# A helical minibinder against a Flavobacteriales DNA repair methyltransferase

The target is methylated-DNA--[protein]-cysteine S-methyltransferase from Flavobacteriales, possibly just one domain of it.

Target sequence: MEKALYKSPLGWIEICTSTNGVTHIHFIDAPSNPPKKTSPFLDLVVQQLDNYFIQQSKTFSFPLDPSGTDFQLEVWRMLHQIPHGTTLPYLKIAQKFGDIKKVRAIASAIAKNPILIAIPCHRVIGSDRSLVGYSGGLERKRKLLELEGFPKQNSLF

Starting design: MNLLLRMLMKLIEQLMKYMKMYMKSKKSGGDNEEAIKEMKQLMEQIIMVMKIMMEQKKEEEEQ

Predicted structure:
């Protein structure tokens, strides 16, 4: 298990890996003593994240190794298919799953996404276009969507 | 090495996807600038991963 820290435009990001791929990408508070050593794989992951934030690339190619139930893994695989610059409502995900009665369970699985950005849970929004939730915070969700080409939602006049 | 090889294979898969999109967009007269930008970035990433893998293989052979 190895870790890297990356200072993104939206705050510090911690990246964790196993021998099988990236296991976690999440936002953290600013570290007091950031590590100076990484691996060649982690350096490439950080570079792809940086390319995403500077809008040089829309895709990620590093292997993912999330842990979860079979249901969670299936939901996260569906999220992985949502293209950069598009969004889907939670209900639409449930329809693609073949069972609209599972929308609450699907929303719970989305909220437990361990690999932010690369598994694009920020691209799932409410039917009314509200942001609903994001483990990195709603302000970060809003900024990720803006970076991908969407106008600000729920603005106050 | 295994992670780097899997990353390389994924990069190649993604490059082939954008090449297909480029050919379809060319036929319909659509905007190709996004596909070209993505293909260029993917090629640069492929070259970088390959250089890292070659350097690791050379170090293993010198051990």
């Amino acid at each position: 298990m190895e870790k890297a820290l990356y200072k993104s435009p939206l705050g510090w990001i911690e990246i964790c890996t196993s021998t099988n791929g990236v296991t976690h990408i999440h936002f953290i508070d600013a570290p007091s003593n950031p590590p100076k050593k990484t691996s060649p794989f982690l350096d490439l992951v950080v570079q792809q994240l940086d390319n995403y934030f500077i809008q040089q690339s829309k895709t990620f190619s590093f292997p993912l190794d999330p842990s979860g139930t079979d249901f969670q893994l299936e939901v996260w695989r569906m999220l992985h298919q949502i293209p950069h610059g598009t969004t889907l409502p939670y209900l639409k995900i449930a329809q693609k799953f073949g069972d609209i009665k599972k929308v609450r369970a699907i929303a719970s699985a989305i909220a437990k996404n361990p690999i932010l950005i690369a598994i694009p849970c920020h691209r799932v929004i409410g039917s009314d276009r509200s942001l609903v939730g994001y483990s990195g915070g709603l302000e970060r969700k809003r900024k990720l969507l803006e970076l991908e080409g969407f106008p600000k939602q729920n603005s106050l006049f | 090495m295994n992670l780097l090889l899997r990353m390389l294979m994924k990069l190649i898969e993604q490059l082939m996807k954008y090449m297909k999109m480029y050919m379809k967009s060319k036929k319909s007269g659509g905007d190709n600038e996004e596909a070209i930008k993505e293909m260029k970035q993917l090629m640069e990433q492929i070259i970088m991963v390959m250089k890292i893998m070659m350097e690791q293989k050379k170090e293993e052979e010198e051990q």

This 63-residue binder rests two helices against the target. From the first, Leu3, Leu4 and Met7 gather around target Phe41, while Lys10, Leu11 and Gln14 follow the loop at target Phe60 and Ser61. From the second, Met48, Val49 and Ile52 cover target Leu44, and Glu34 forms a salt bridge with target Lys58.

All structures and outcomes here are model predictions, untested by experiment. Each step swaps binder residues in the template, the best design so far, which changes only when a variant outperforms it.

## The hydrophobic patch and its borders

Problem 1: Do leucine 3 to methionine and methionine 7 to lysine leave binding better or worse?

Solution: Far worse, by prediction, with no reliable bound structure. Both original residues touch target Phe41, and Met7 also reaches target Leu44 and Phe62. A charge among these nonpolar groups may be costly, but the swaps are not tested separately.

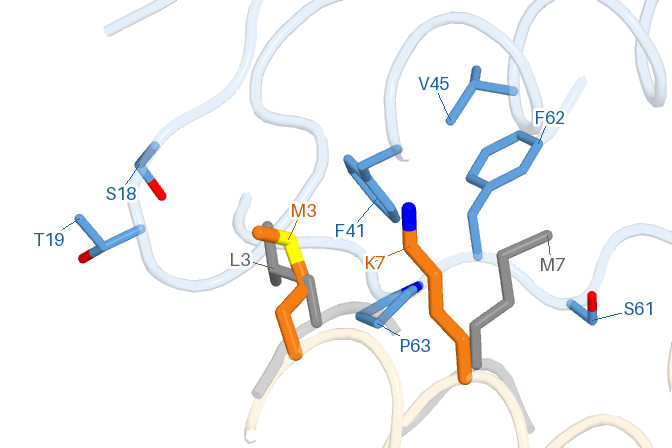
Swaps at 3 and 7, overlaid on the template's pose near target Phe41 and Phe62, with old side chains gray, new ones orange and target residues blue. Only one of the repeated predictions is pictured each time, with dashes for its possible hydrogen bonds; the discussion ignores those that don't recur across predictions.

Problem 2: Do leucine 4 to isoleucine and valine 49 to tyrosine affect binding at all?

Solution: Yes, predicted binding weakens greatly, and the variant cannot be placed with confidence. Leu4 lies against target Phe41 and Val49 against target Leu44. Tyrosine may be too bulky, or isoleucine's branching may fit poorly.

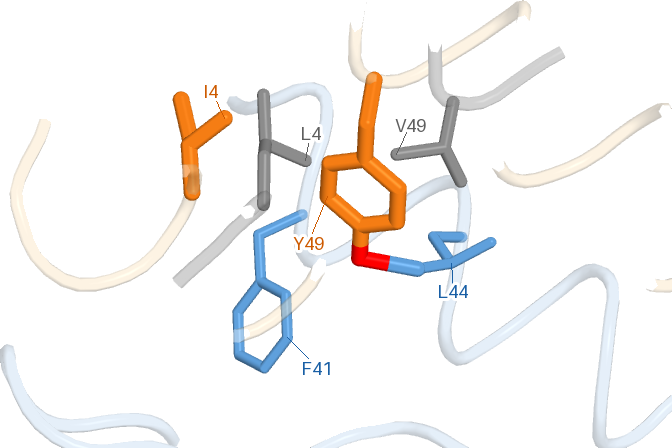
Isoleucine 4 and tyrosine 49 with target Phe41 and Leu44.

Problem 3: Might glutamine 14 to asparagine be expected to bind more poorly?

Solution: Yes, much poorer binding is expected, and the pose becomes uncertain. Gln14 hydrogen-bonds to the backbone of target Phe60. Asparagine keeps the amide on a side chain one carbon shorter, which may not suit this template.

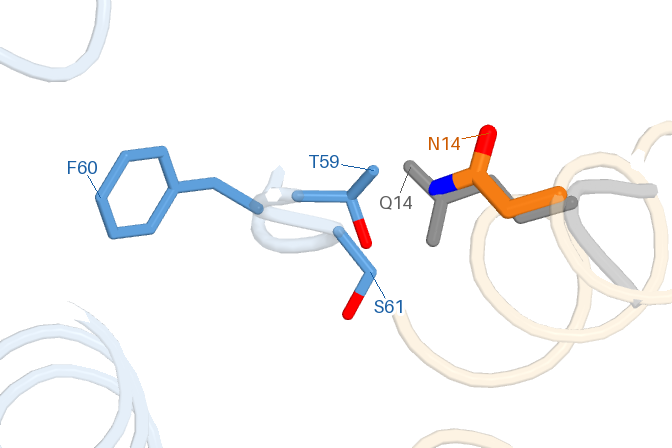
Asparagine 14, overlaid on the template's pose beside target Thr59, Phe60 and Ser61.

Problem 4: Is binding better or worse with arginine 6 to leucine and methionine 7 to serine?

Solution: Neither; predicted binding is about equal, so the template stays. Leu6 still touches target Pro63 but loses arginine's hydrogen bond to the target Asn20 backbone. Ser7 gives up target Phe41, Gln48 and Phe62, while its backbone bonds to target Ser61. Binder Leu3 newly reaches target Gly21, and Leu4 reaches target Pro40 and Leu44, perhaps compensating.

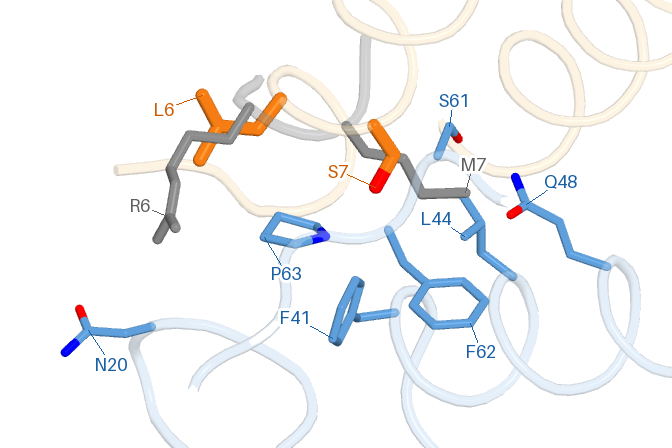
Leucine 6 and serine 7 near target Asn20, Leu44, Ser61 and Pro63.

Problem 5: Do leucine 3 to valine and glutamine 56 to leucine change binding?

Solution: Yes, they weaken it sharply in the model, leaving no dependable pose. Leu3 sits among target Thr19, Asn20, Phe41 and Pro63, whereas binder Gln56 only grazes target Pro40. Valine's shorter reach is therefore the likelier culprit, though unproven.

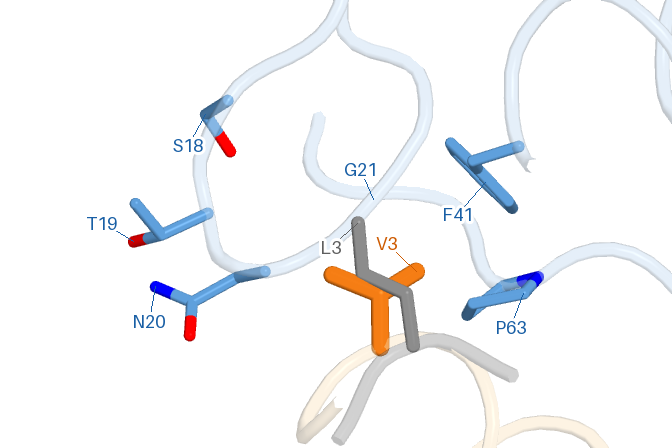
Valine 3 among target Thr19, Asn20, Phe41 and Pro63.

Problem 6: Should leucine 4 to tryptophan with glutamate 38 to tryptophan be expected to bind less well?

Solution: Yes, far less well, with no convincing complex predicted. Leu4 meets target Phe41, and Glu38 lies along target Lys58. Either large ring could crowd its site, and the second also removes a negative charge beside that lysine.

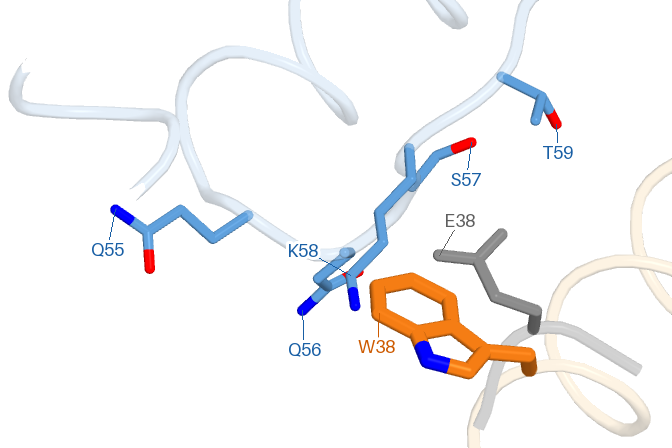
Tryptophan 38 beside the target loop from Gln55 to Thr59.

## Around target Ser61, Phe41 and Gln48

Problem 7: Does leucine 11 to isoleucine leave binding better or worse?

Solution: Worse, according to the prediction. Both side chains touch target Ser61, but binder Met7 now loses its contact with that serine. Branching closer to the backbone may disturb how the helix sits.

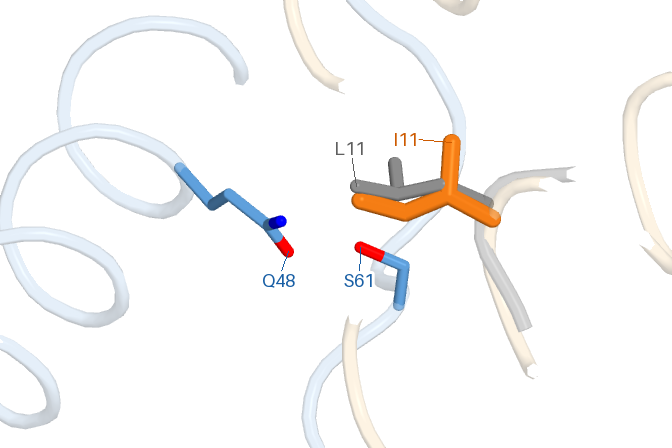
Isoleucine 11 with target Gln48 and Ser61.

Problem 8: Do leucine 3 to phenylalanine and glutamate 38 to aspartate do anything to binding?

Solution: Yes, computed binding falls steeply, and no trustworthy pose emerges. A rigid ring may not fit Leu3's niche between target Thr19 and Phe41. Aspartate keeps the charge near target Lys58 but shortens its reach. Either could be responsible.

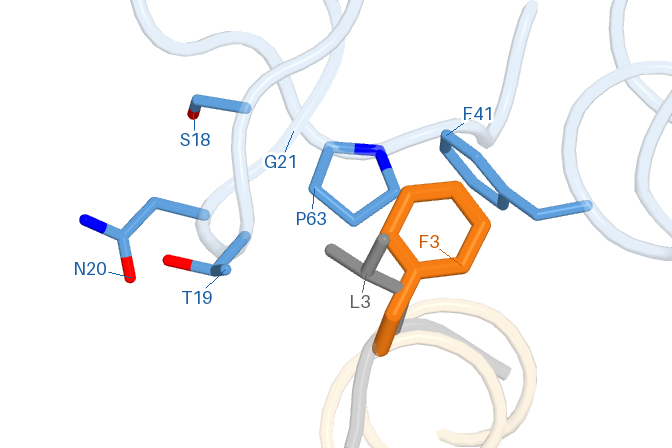
Phenylalanine 3, overlaid on the template's pose near target Thr19, Phe41 and Pro63.

Problem 9: Might glutamine 45 to histidine be expected to weaken binding?

Solution: Yes, it should bind much more poorly, and its placement is uncertain. Binder Gln45 hydrogen-bonds to target Gln48. Histidine can form such bonds too, but its ring may not reproduce the flexible amide's geometry.

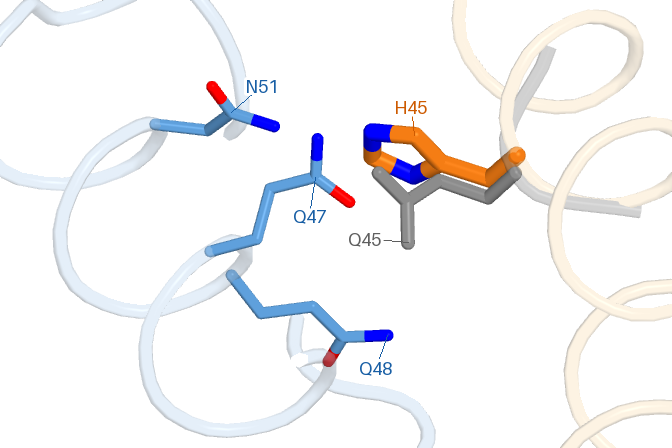
Histidine 45 near target Gln47, Gln48 and Asn51.

Problem 10: With leucine 4 to tyrosine and methionine 7 to tryptophan, is binding better or worse?

Solution: Worse, the model suggests. Tyr4 adds a hydrogen bond to the target Phe41 backbone, and Trp7 bonds to target Ser61 and reaches target Pro63. However, binder Leu3, Arg6 and Lys10 lose touch with target Thr19, Pro63 and Ser61, respectively. The larger rings may gain their contacts by displacing their neighbours.

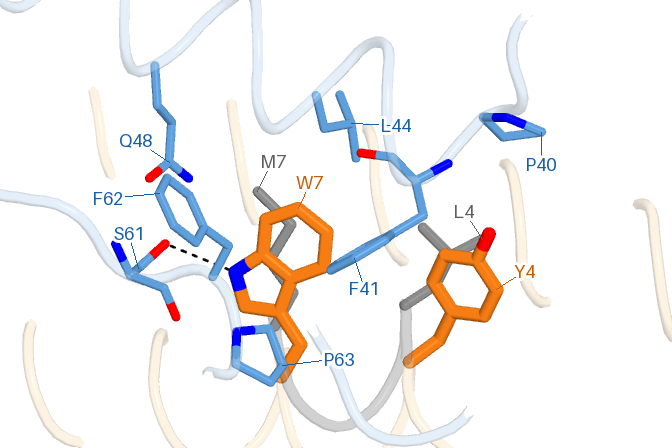
Tyrosine 4 and tryptophan 7 with target Phe41, Leu44, Ser61 and Pro63.

Problem 11: Do glutamine 45 to leucine and methionine 48 to asparagine make any difference?

Solution: Yes, they greatly weaken predicted binding, with no settled pose. Leucine cannot make Gln45's hydrogen bond to target Gln48. Asparagine is shorter and more polar than binder Met48, which covers target Leu44 and Gln47. Both losses could matter.

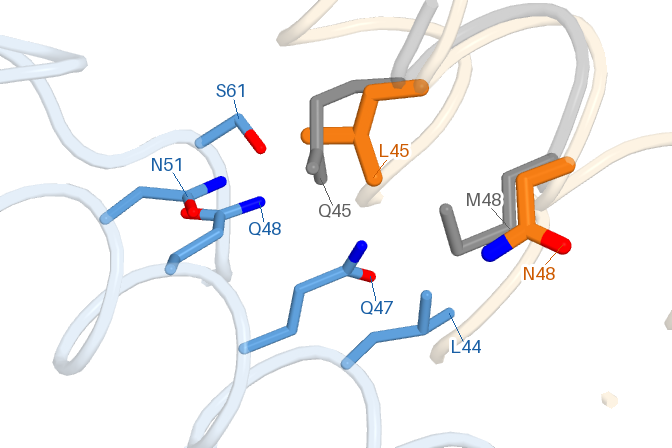
Leucine 45 and asparagine 48 near target Leu44, Gln47 and Gln48.

Problem 12: Is poorer binding expected from leucine 11 to alanine with glutamate 34 to lysine?

Solution: Yes, far poorer binding is expected, and the model finds no reliable arrangement. Alanine removes most of the side chain resting on target Ser61. Lysine replaces the salt-bridge partner of target Lys58 with a like charge, probably inviting repulsion.

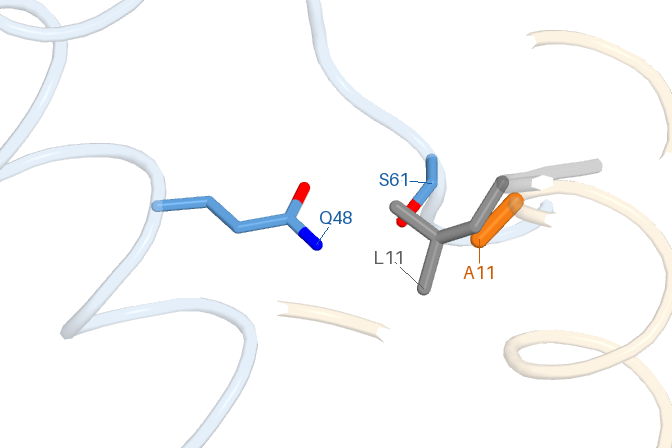
Alanine 11 with target Gln48 and Ser61.

## Along the target loop from Gln55 to Pro63

Problem 13: Do lysine 10 to asparagine and glutamine 41 to methionine leave binding better or worse?

Solution: Better, by prediction, and this variant becomes the template. Asn10 keeps lysine's contact with target Ser61 and adds a hydrogen bond to its backbone, a natural role for a short amide. Met41 lies against target Gln56, as glutamine does. Binder Gln14 also gains a bond to target Thr59. Neither swap can be credited alone.

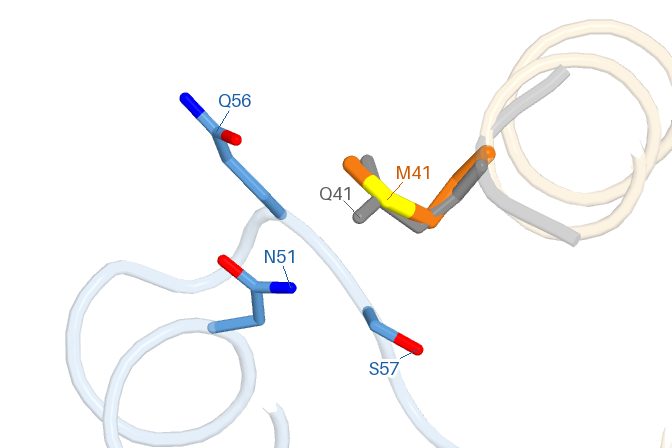
Methionine 41 near target Asn51, Gln56 and Ser57.

Problem 14: Do arginine 6 to alanine and methionine 7 to isoleucine affect binding?

Solution: Yes, they weaken it in the model. Ala6 retains target Pro63 but loses the bond to target Asn20, and Ile7 keeps methionine's partners except target Gln48. Binder Lys37 loses its bond to target Gln55. Similar losses are tolerated in step 4, so they do not fully explain this result.

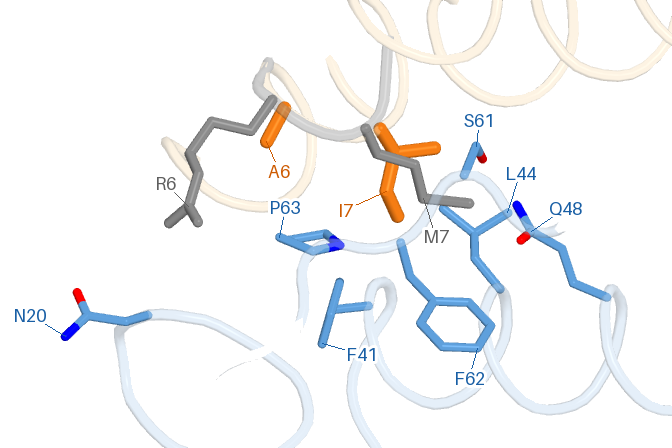
Alanine 6 and isoleucine 7 near target Asn20, Phe41, Phe62 and Pro63.

Problem 15: On this template, might glutamine 14 to asparagine be expected to bind more poorly?

Solution: Yes, much poorer binding is expected, again without a dependable pose. Gln14 now bonds to both target Thr59 and the target Phe60 backbone. A shorter amide may be unable to sustain that arrangement here.

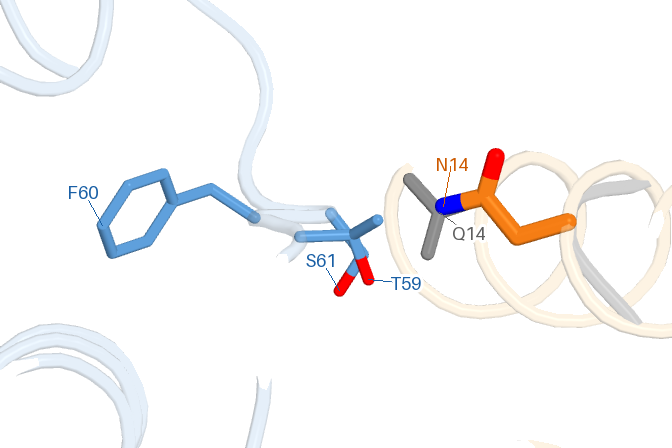
Asparagine 14, overlaid on the template's pose near target Thr59, Phe60 and Ser61.

Problem 16: Is binding better or worse with glutamate 34 to arginine?

Solution: Far worse, by prediction, and the bound position is unclear. Glu34 rests against target Lys58 and pairs with its charge. This lone swap, consistent with step 12, suggests that a positive charge is unwelcome here.

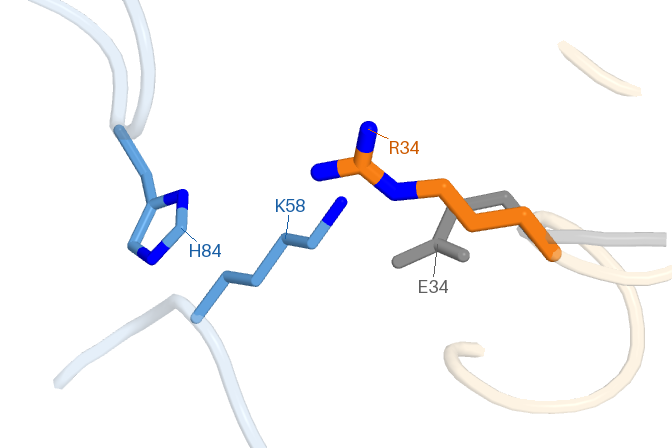
Arginine 34, overlaid on the template's pose with target Lys58 and His84.

Problem 17: Do asparagine 10 to glycine and glutamate 34 to aspartate change binding at all?

Solution: Yes, modelled binding weakens. Gly10 loses the hydrogen bond and only brushes target Ser61; glycine also tends to destabilize helices. Asp34 keeps the salt bridge to target Lys58 but no longer nestles against it. Binder Met7 loses target Gln48 and Ser61, and a new bond from Glu38 to target Ser57 apparently cannot compensate.

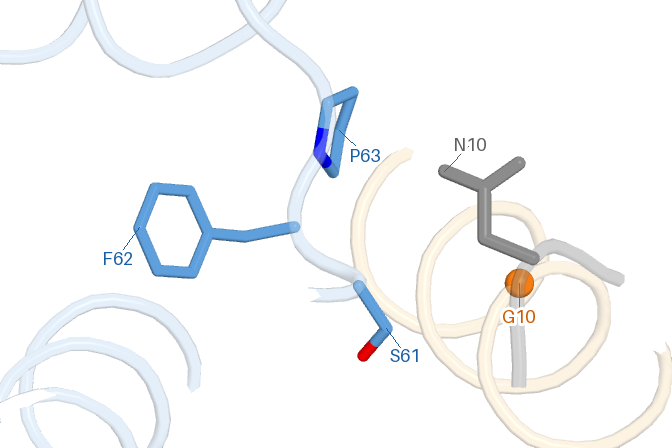
Glycine 10 beside target Ser61, Phe62 and Pro63.

Problem 18: Might lysine 17 to methionine with glutamate 38 to glutamine be expected to bind more poorly?

Solution: No; it should bind better, and it becomes the template. Gln38 keeps glutamate's bond to the target Lys58 backbone, adds one to the target Gln56 backbone and touches target Ser57. An amide can both donate and accept hydrogen bonds, which may suit this loop. Met17 skims target Thr59, replacing a lysine with no lasting contact, and may also contribute.

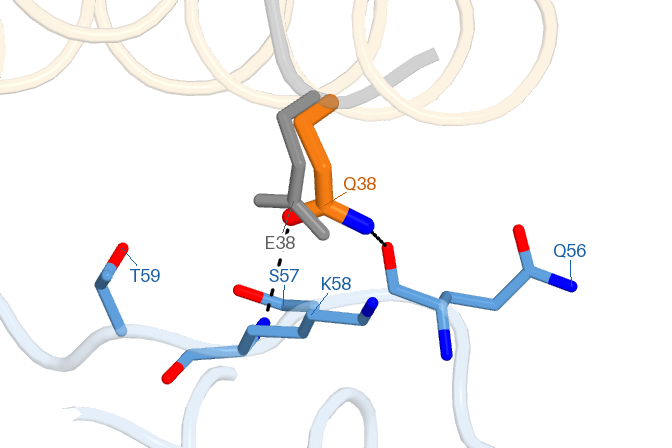
Glutamine 38 along target Gln56, Ser57, Lys58 and Thr59.

Problem 19: On this template, does glutamine 14 to asparagine leave binding better or worse?

Solution: Better, by prediction, and the swap is kept. Asn14 retains the bond to the target Phe60 backbone, trades a bond to target Thr59 for simple contact, and bonds to target Ser61. Meanwhile, binder Met7 loses target Gln48 and Ile52 loses target Pro40. Only Met17 and Gln38 distinguish this variant from that of step 15, so they may seat the helices where the shorter amide fits.

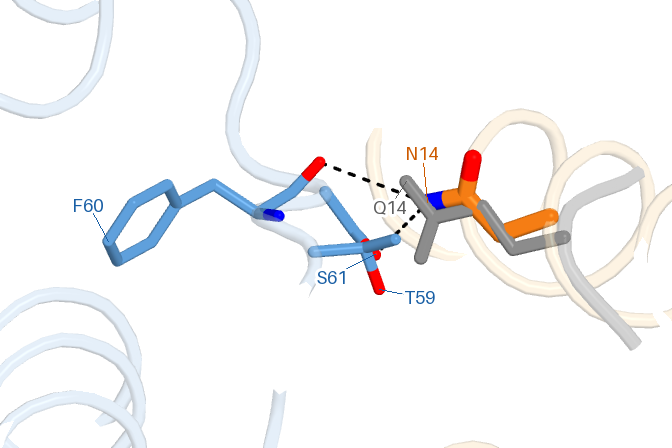
Asparagine 14 with target Thr59, Phe60 and Ser61.

## The whole interface

The best design carries Asn10, Asn14, Met17, Gln38 and Met41. Its interface is modelled with confidence, and it is predicted to bind far better than the start.

Final design: MNLLLRMLMNLIENLMMYMKMYMKSKKSGGDNEEAIKQMKMLMEQIIMVMKIMMEQKKEEEEQ

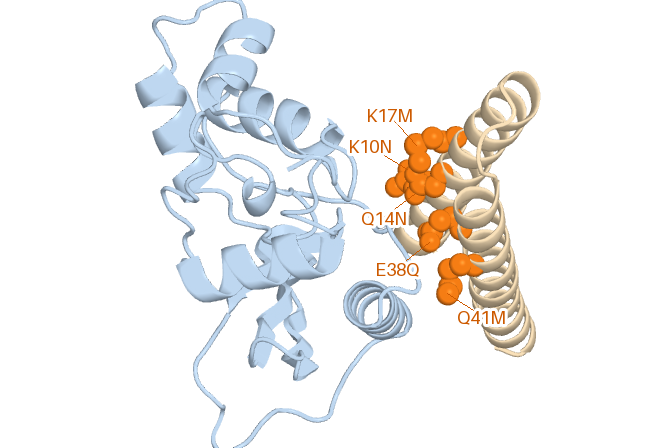
The final complex, with the target pale blue, the binder pale orange and side chains changed from the start as orange spheres.

Over target Phe41 and Leu44, the predictions favor aliphatic side chains: binder Leu3, Leu4, Met7, Met48, Val49 and Ile52. Variants bringing aromatic rings here fare worse, though always with a second swap. Position 7 has some latitude, accepting serine alongside Leu6.

Along the target loop, they favor amides at binder positions 10, 14 and 38, each able to hydrogen-bond to the backbone, with Met41 against target Gln56. At 14, asparagine is preferred only once Met17 and Gln38 are present; otherwise glutamine does far better.

They also favor Glu34 opposite target Lys58, Leu11 against target Ser61, and glutamine at 45, although its bond to target Gln48 is not evident in the final model. The swaps to avoid most clearly are a positive charge at 34, histidine at 45 and isoleucine at 11.